The surface that this nanobody covered on its target, a STAS/SEC14 domain-containing protein from Corallincola, was made up of short helical stretches and the loops beside them. Aromatic and aliphatic side chains lay at its centre, with acidic and basic residues along the edges.

Target sequence: MFASHGSYEISLLQNNSIVKVKFIGAWNKEAVFDFFDDLKKCPLAERWVAIADLTEWEGATPELTEAYLPVVDWCLAHGECATGHIYAKNWQYLFVEKLRLYRSQSIPQMSFTDESSAIAWANSQLHAVAV

Starting nanobody sequence: QVQLQESGGGLVQAGGSLRLSCAASGTTGSPNIMGWYRQAPGKEREFVAAIMRTGWDLYADSVKGRFTISRDNAKNTVYLQMNSLKPEDTAVYYCAVGLRRSTSNDDFDYWGQGTQVTVSS

Residues are numbered sequentially along each chain, not by an antibody numbering scheme. All the structures and effects described here are model-based predictions, untested by experiment.

In the starting complex, the binder's CDR2 residues M52, W56 and L58, together with I33 of CDR1, lay against a hydrophobic patch around target W57, W91 and F95. Binder N32 hydrogen-bonded to the backbone of target E58, while in CDR3, R100 formed a salt bridge with target E58 and D109 with target K89. Each variant was built on the current lead, the best design up to that point, and compared with it.

The first variant, G55L/T103S, was predicted to be advantageous. In CDR2, leucine only grazed target P62, as glycine had, and in CDR3 neither threonine nor serine at 103 made a lasting contact. The contacts did not explain the gain, and neither mutation could be credited alone. Both were carried forward in the new lead.

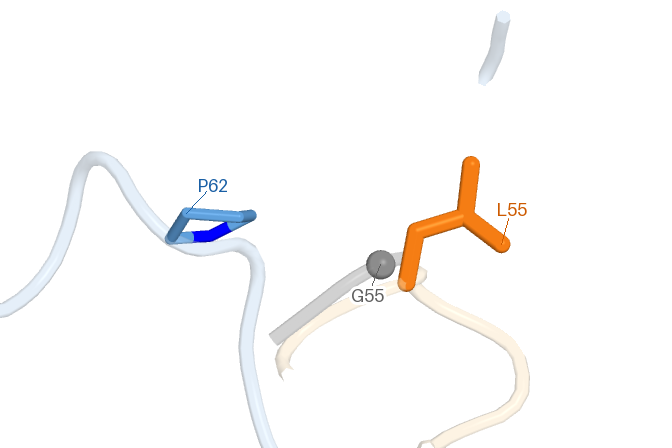
G55L beside target P62, with the old side chain in gray, the new one in orange and the target in blue. These views use one predicted model apiece and draw its polar contacts as dashes; the text counts only contacts that most of the models share.

S102D, in CDR3, gave a large predicted loss. Aspartate might be expected to pair with the nearby target K89, but like the serine it only brushed the lysine. It may have brought a charge to the interface without gaining a partner. The lead kept S102.

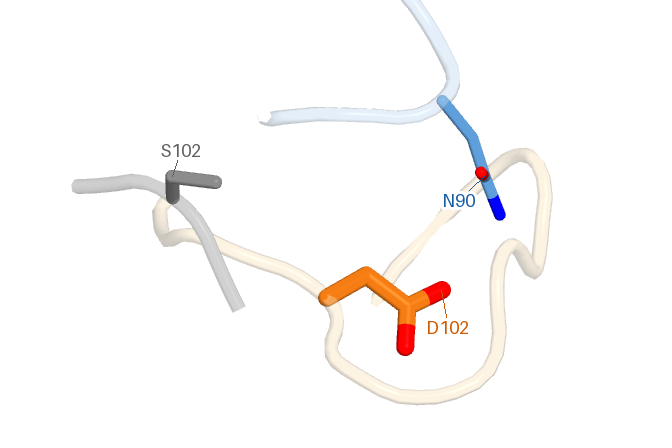
S102D near target N90, with the old binder superimposed on the new pose.

S103V was predicted to be tolerated. Neither the small polar side chain nor the branched hydrophobic one engaged the target consistently, which suggested that this position contributed little directly. With nothing gained, serine stayed.

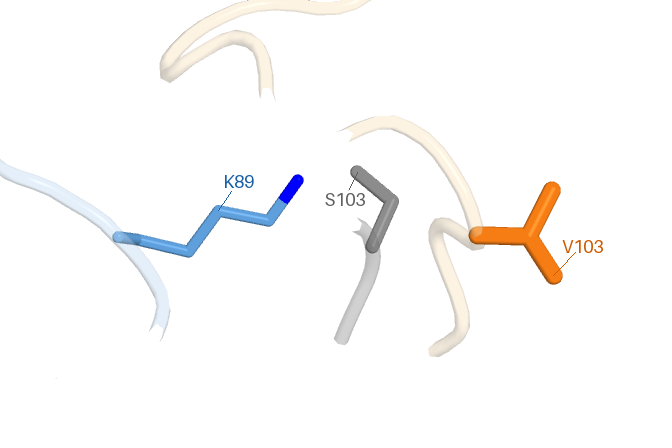
S103V, shown with target K89.

For R101L/S102D, the predicted effect was neutral. Binder R101 had made no stable contact, whereas leucine rested against target E56 and E58, and D102 still only skimmed K89. Meanwhile target E58 lost its hydrogen bond to binder N32 and its salt bridge to R100. Since S102D alone had been very damaging, R101L evidently offset that cost, but the pair was not adopted.

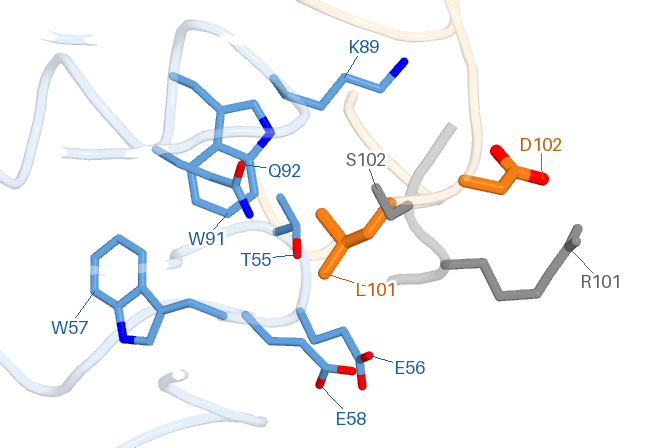
R101L/S102D, with target residues including E56, E58 and K89.

N32H, in CDR1, was predicted to be severely damaging. The asparagine had lain against target E58 and W91 while hydrogen-bonding to the E58 backbone. With histidine, the binder could not be placed reliably, so no new contacts could be read. A rigid, polar ring may have fitted this space poorly, and it was discarded.

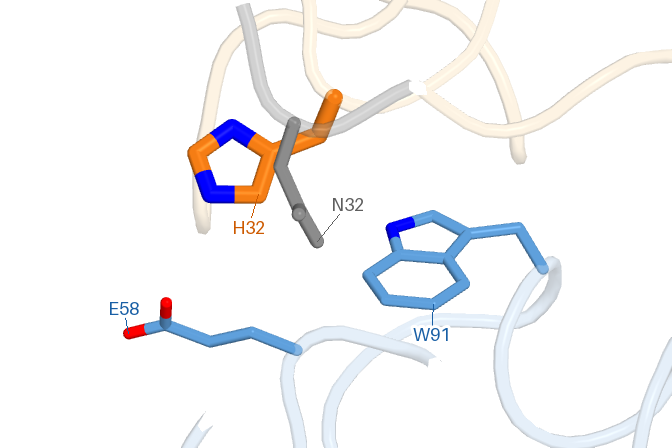
N32H between target E58 and W91.

R101L/N105T brought a predicted loss. This time L101 found no lasting contact, and T105 stayed at the fringe of target A88 and K89, as the asparagine had. Binder D107 gained a hydrogen bond to target N90, but N32 lost its bond to the E58 backbone. The loss could not be assigned to either mutation, and the lead was unchanged.

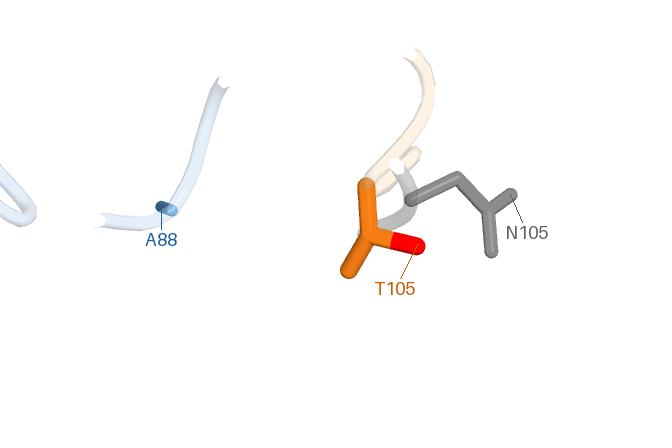
N105T next to target A88.

The predicted effect of I33V/W56Y was strongly negative. Binder I33 had leaned on target W91 and F95, and W56 had spread across target W57, A60, P62, L64, F95 and L99. The variant had no dependable binding geometry. Both mutations removed nonpolar surface from the centre of the interface, a plausible cause, although their shares could not be separated. Neither was kept.

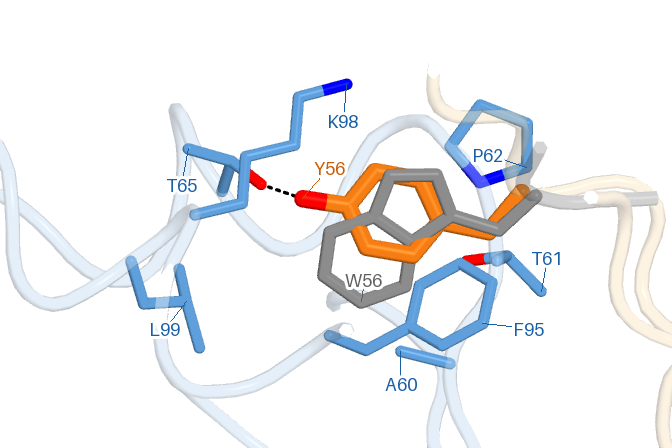
W56Y among target residues including A60, P62, F95 and L99.

R53Y/S102G was predicted to be damaging. In CDR2, R53 had formed a salt bridge with target E58, whereas tyrosine made only glancing contact with target F2, A26 and E58. Glycine at 102 stayed marginal to K89, and binder R100 settled against E58. Losing the charge pair probably mattered, but glycine may also have loosened CDR3. The variant was dropped.

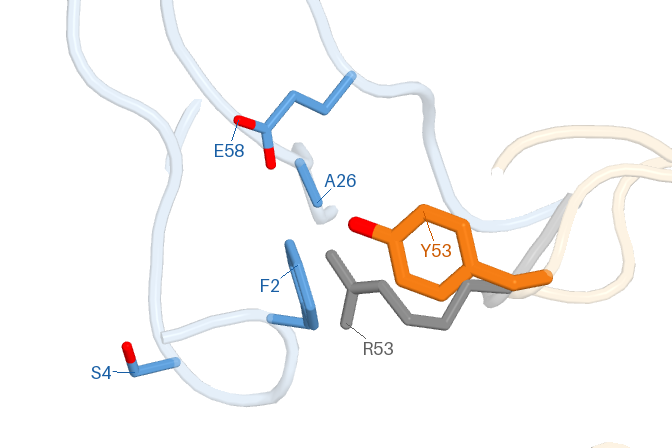
R53Y with target F2, S4, A26 and E58.

N32L/R101L produced a predicted gain. Binder L32 gave up the asparagine's hydrogen bond but remained against target E58 and W91, and L101 lay along target E56 and E58. The salt bridge from binder R100 to E58 disappeared. Glutamate has methylene groups as well as a charged tip, so leucines can cover part of it, and this nonpolar contact may have outweighed the lost polar bonds. The pair entered the current lead together.

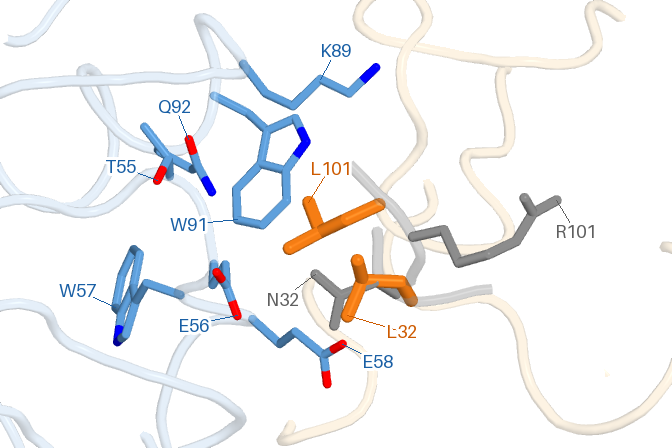
N32L/R101L, with target residues including E56, E58 and W91.

On this background, S102D was predicted to be advantageous. Where serine had hardly reached target K89, aspartate now formed a salt bridge with it, and binder R53 regained its salt bridge with target E58. The same mutation had been very damaging before the two leucines arrived, so they may have positioned CDR3 to use the charge. This design also differed from the neutral R101L/S102D variant only by N32L, which showed the value of L32 in this setting. D102 was carried forward.

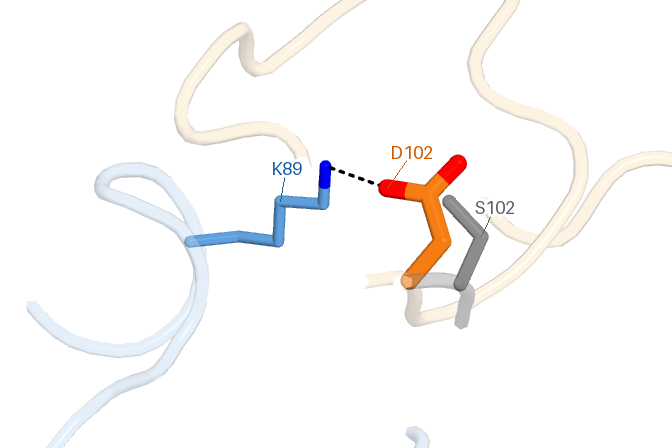
S102D beside target K89.

The predicted effect of D106L, also in CDR3, was positive. The aspartate had been held through a backbone hydrogen bond with target K89. Leucine instead nestled against target Y87 and T113, and its backbone hydrogen-bonded to that of target N90. Elsewhere, binder F47, A50 and M52 gained contact with target L94, F95 and A60, respectively. The D102 salt bridge was lost, as were the hydrogen bonds from binder S104 to K89 and from D107 to N90. A hydrophobic anchor at this edge seemed to be worth more than those polar links, and the variant became the current lead.

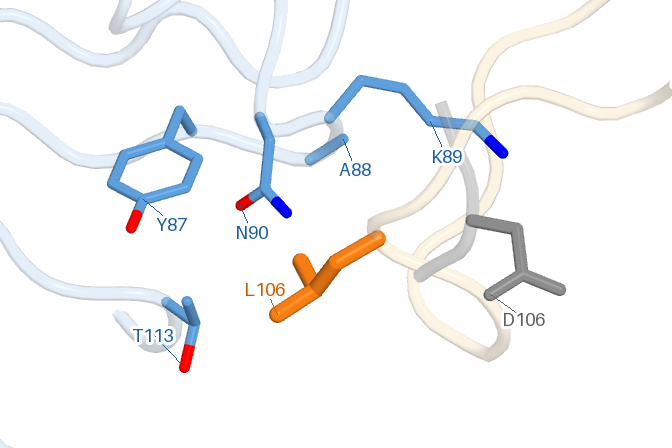
D106L with target Y87, A88, K89, N90 and T113.

L58V, in CDR2, was predicted to be tolerated. The shorter valine kept contact with target L94 and F95 but no longer reached K98, while binder L101 picked up target W57. Contact with the two hydrophobic residues appeared sufficient here. The lead retained leucine.

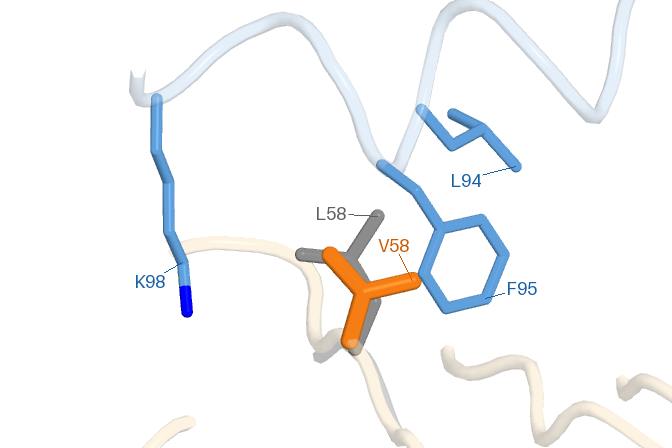
L58V facing target L94, F95 and K98.

With L101F came a predicted loss. The ring kept the leucine's contacts with target E56 and E58 and added target W57 and Q92, and binder W56 and D57 both engaged target K98. However, binder F108 lost contact with target W91. Broader contact did not make a better design, perhaps because the ring crowded its surroundings, and L101 stayed.

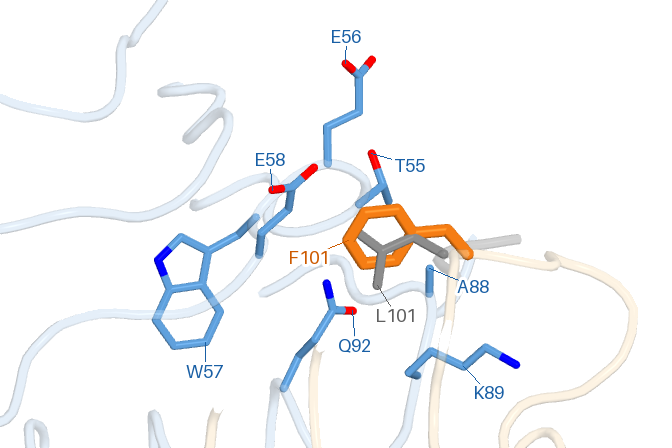
L101F among target residues including E56, W57, E58 and Q92.

M52F was predicted to be highly damaging. The methionine had fitted among target W57, G59, A60, W91 and F95, but phenylalanine made no lasting contact and the binder shifted on the target. Binder R53 and L101 both lost their hold on target E58. The site probably accommodated a flexible, unbranched chain far more easily than a rigid ring, so methionine was retained.

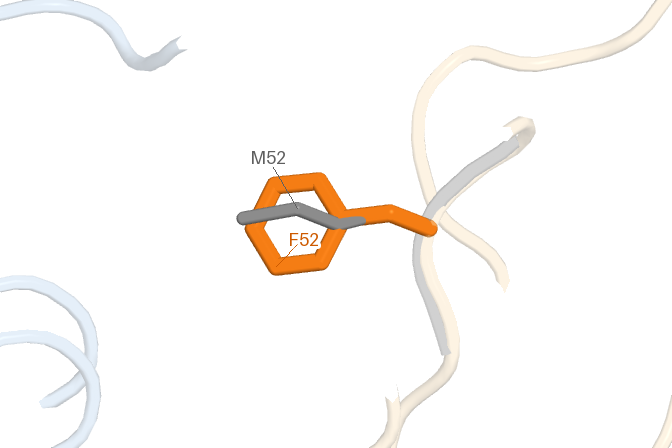
M52F, with the old binder superimposed on the new pose and no target residue near enough to be drawn.

L101Y had a negative predicted effect. Tyrosine lay against target E56 and E58 just as leucine had, and binder W56 and D57 again engaged target K98. These contacts offered no clear explanation, but the resemblance to L101F suggested that an aromatic ring was less suited to this position. The lead did not change.

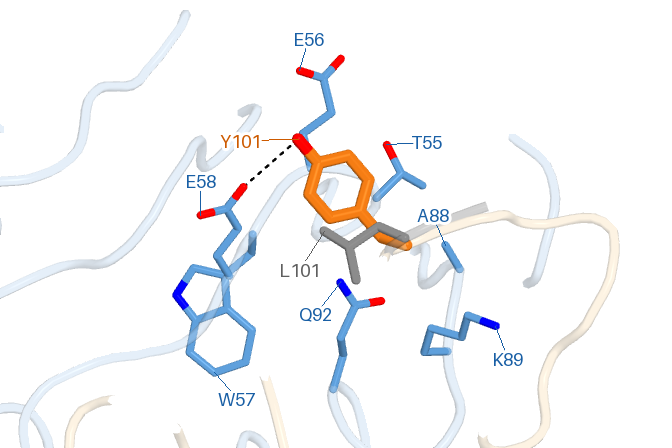
L101Y with target residues including E56, E58 and K89.

L101F/S103T was predicted to be damaging. F101 added target W57 to the leucine's contacts with E56 and E58, threonine at 103 grazed target A88 as serine had, and binder D107 gained a hydrogen bond to target N90. The outcome resembled that of L101F alone, so the threonine gave no evident rescue, and the variant was set aside.

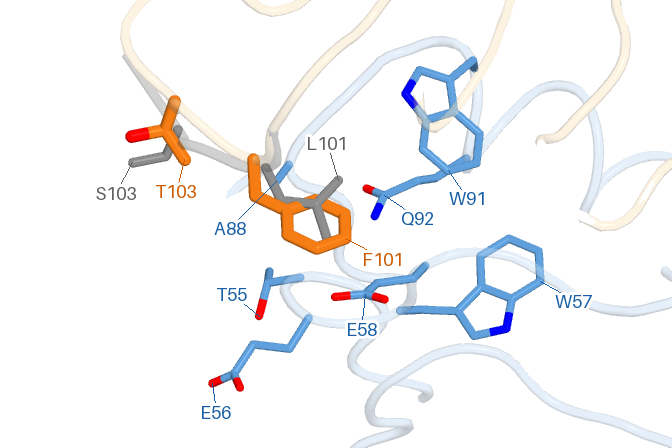
L101F/S103T, with target residues including E56, W57, E58 and A88.

The best design overall was therefore the lead established by D106L, carrying N32L/G55L/R101L/S102D/T103S/D106L. It showed a large predicted gain over the starting nanobody, and its interface was modelled with confidence.

Final nanobody sequence: QVQLQESGGGLVQAGGSLRLSCAASGTTGSPLIMGWYRQAPGKEREFVAAIMRTLWDLYADSVKGRFTISRDNAKNTVYLQMNSLKPEDTAVYYCAVGLRLDSSNLDFDYWGQGTQVTVSS

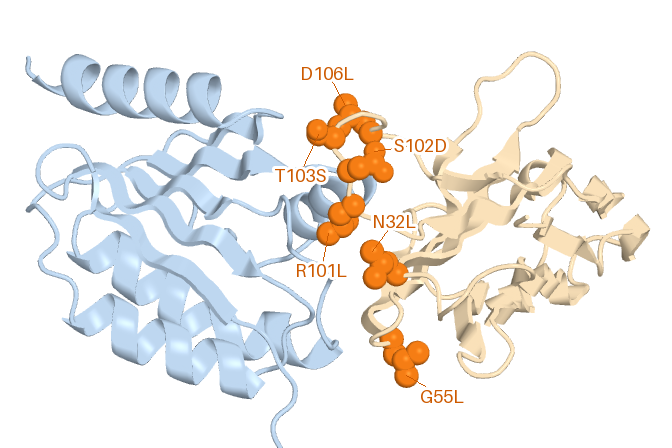
The final complex, with the target in pale blue, the binder in pale orange and the side chains that differ from the start as orange spheres.

Taken together, the predictions favored a binder with a closely fitted hydrophobic core over target W57, W91, L94 and F95. Flexible M52 and broad W56 carried this core, supported by I33, F47, A50, F108 and leucine or valine at 58. Around it, they favored leucine at binder positions 32 and 101, against the target's E56–E58 loop, and at 106, against target Y87 and T113. The preferred design also kept R53 paired with target E58 and D109 with target K89, along with hydrogen bonds from T54 to the target's A60 backbone and from the CDR3 backbone to K89 and N90. Aspartate at 102 was favored only once both L32 and L101 were present, and position 103 appeared permissive. The predictions argued against histidine at 32, phenylalanine at 52, phenylalanine or tyrosine at 101, shrinking I33 and W56 together, and the combination R53Y/S102G.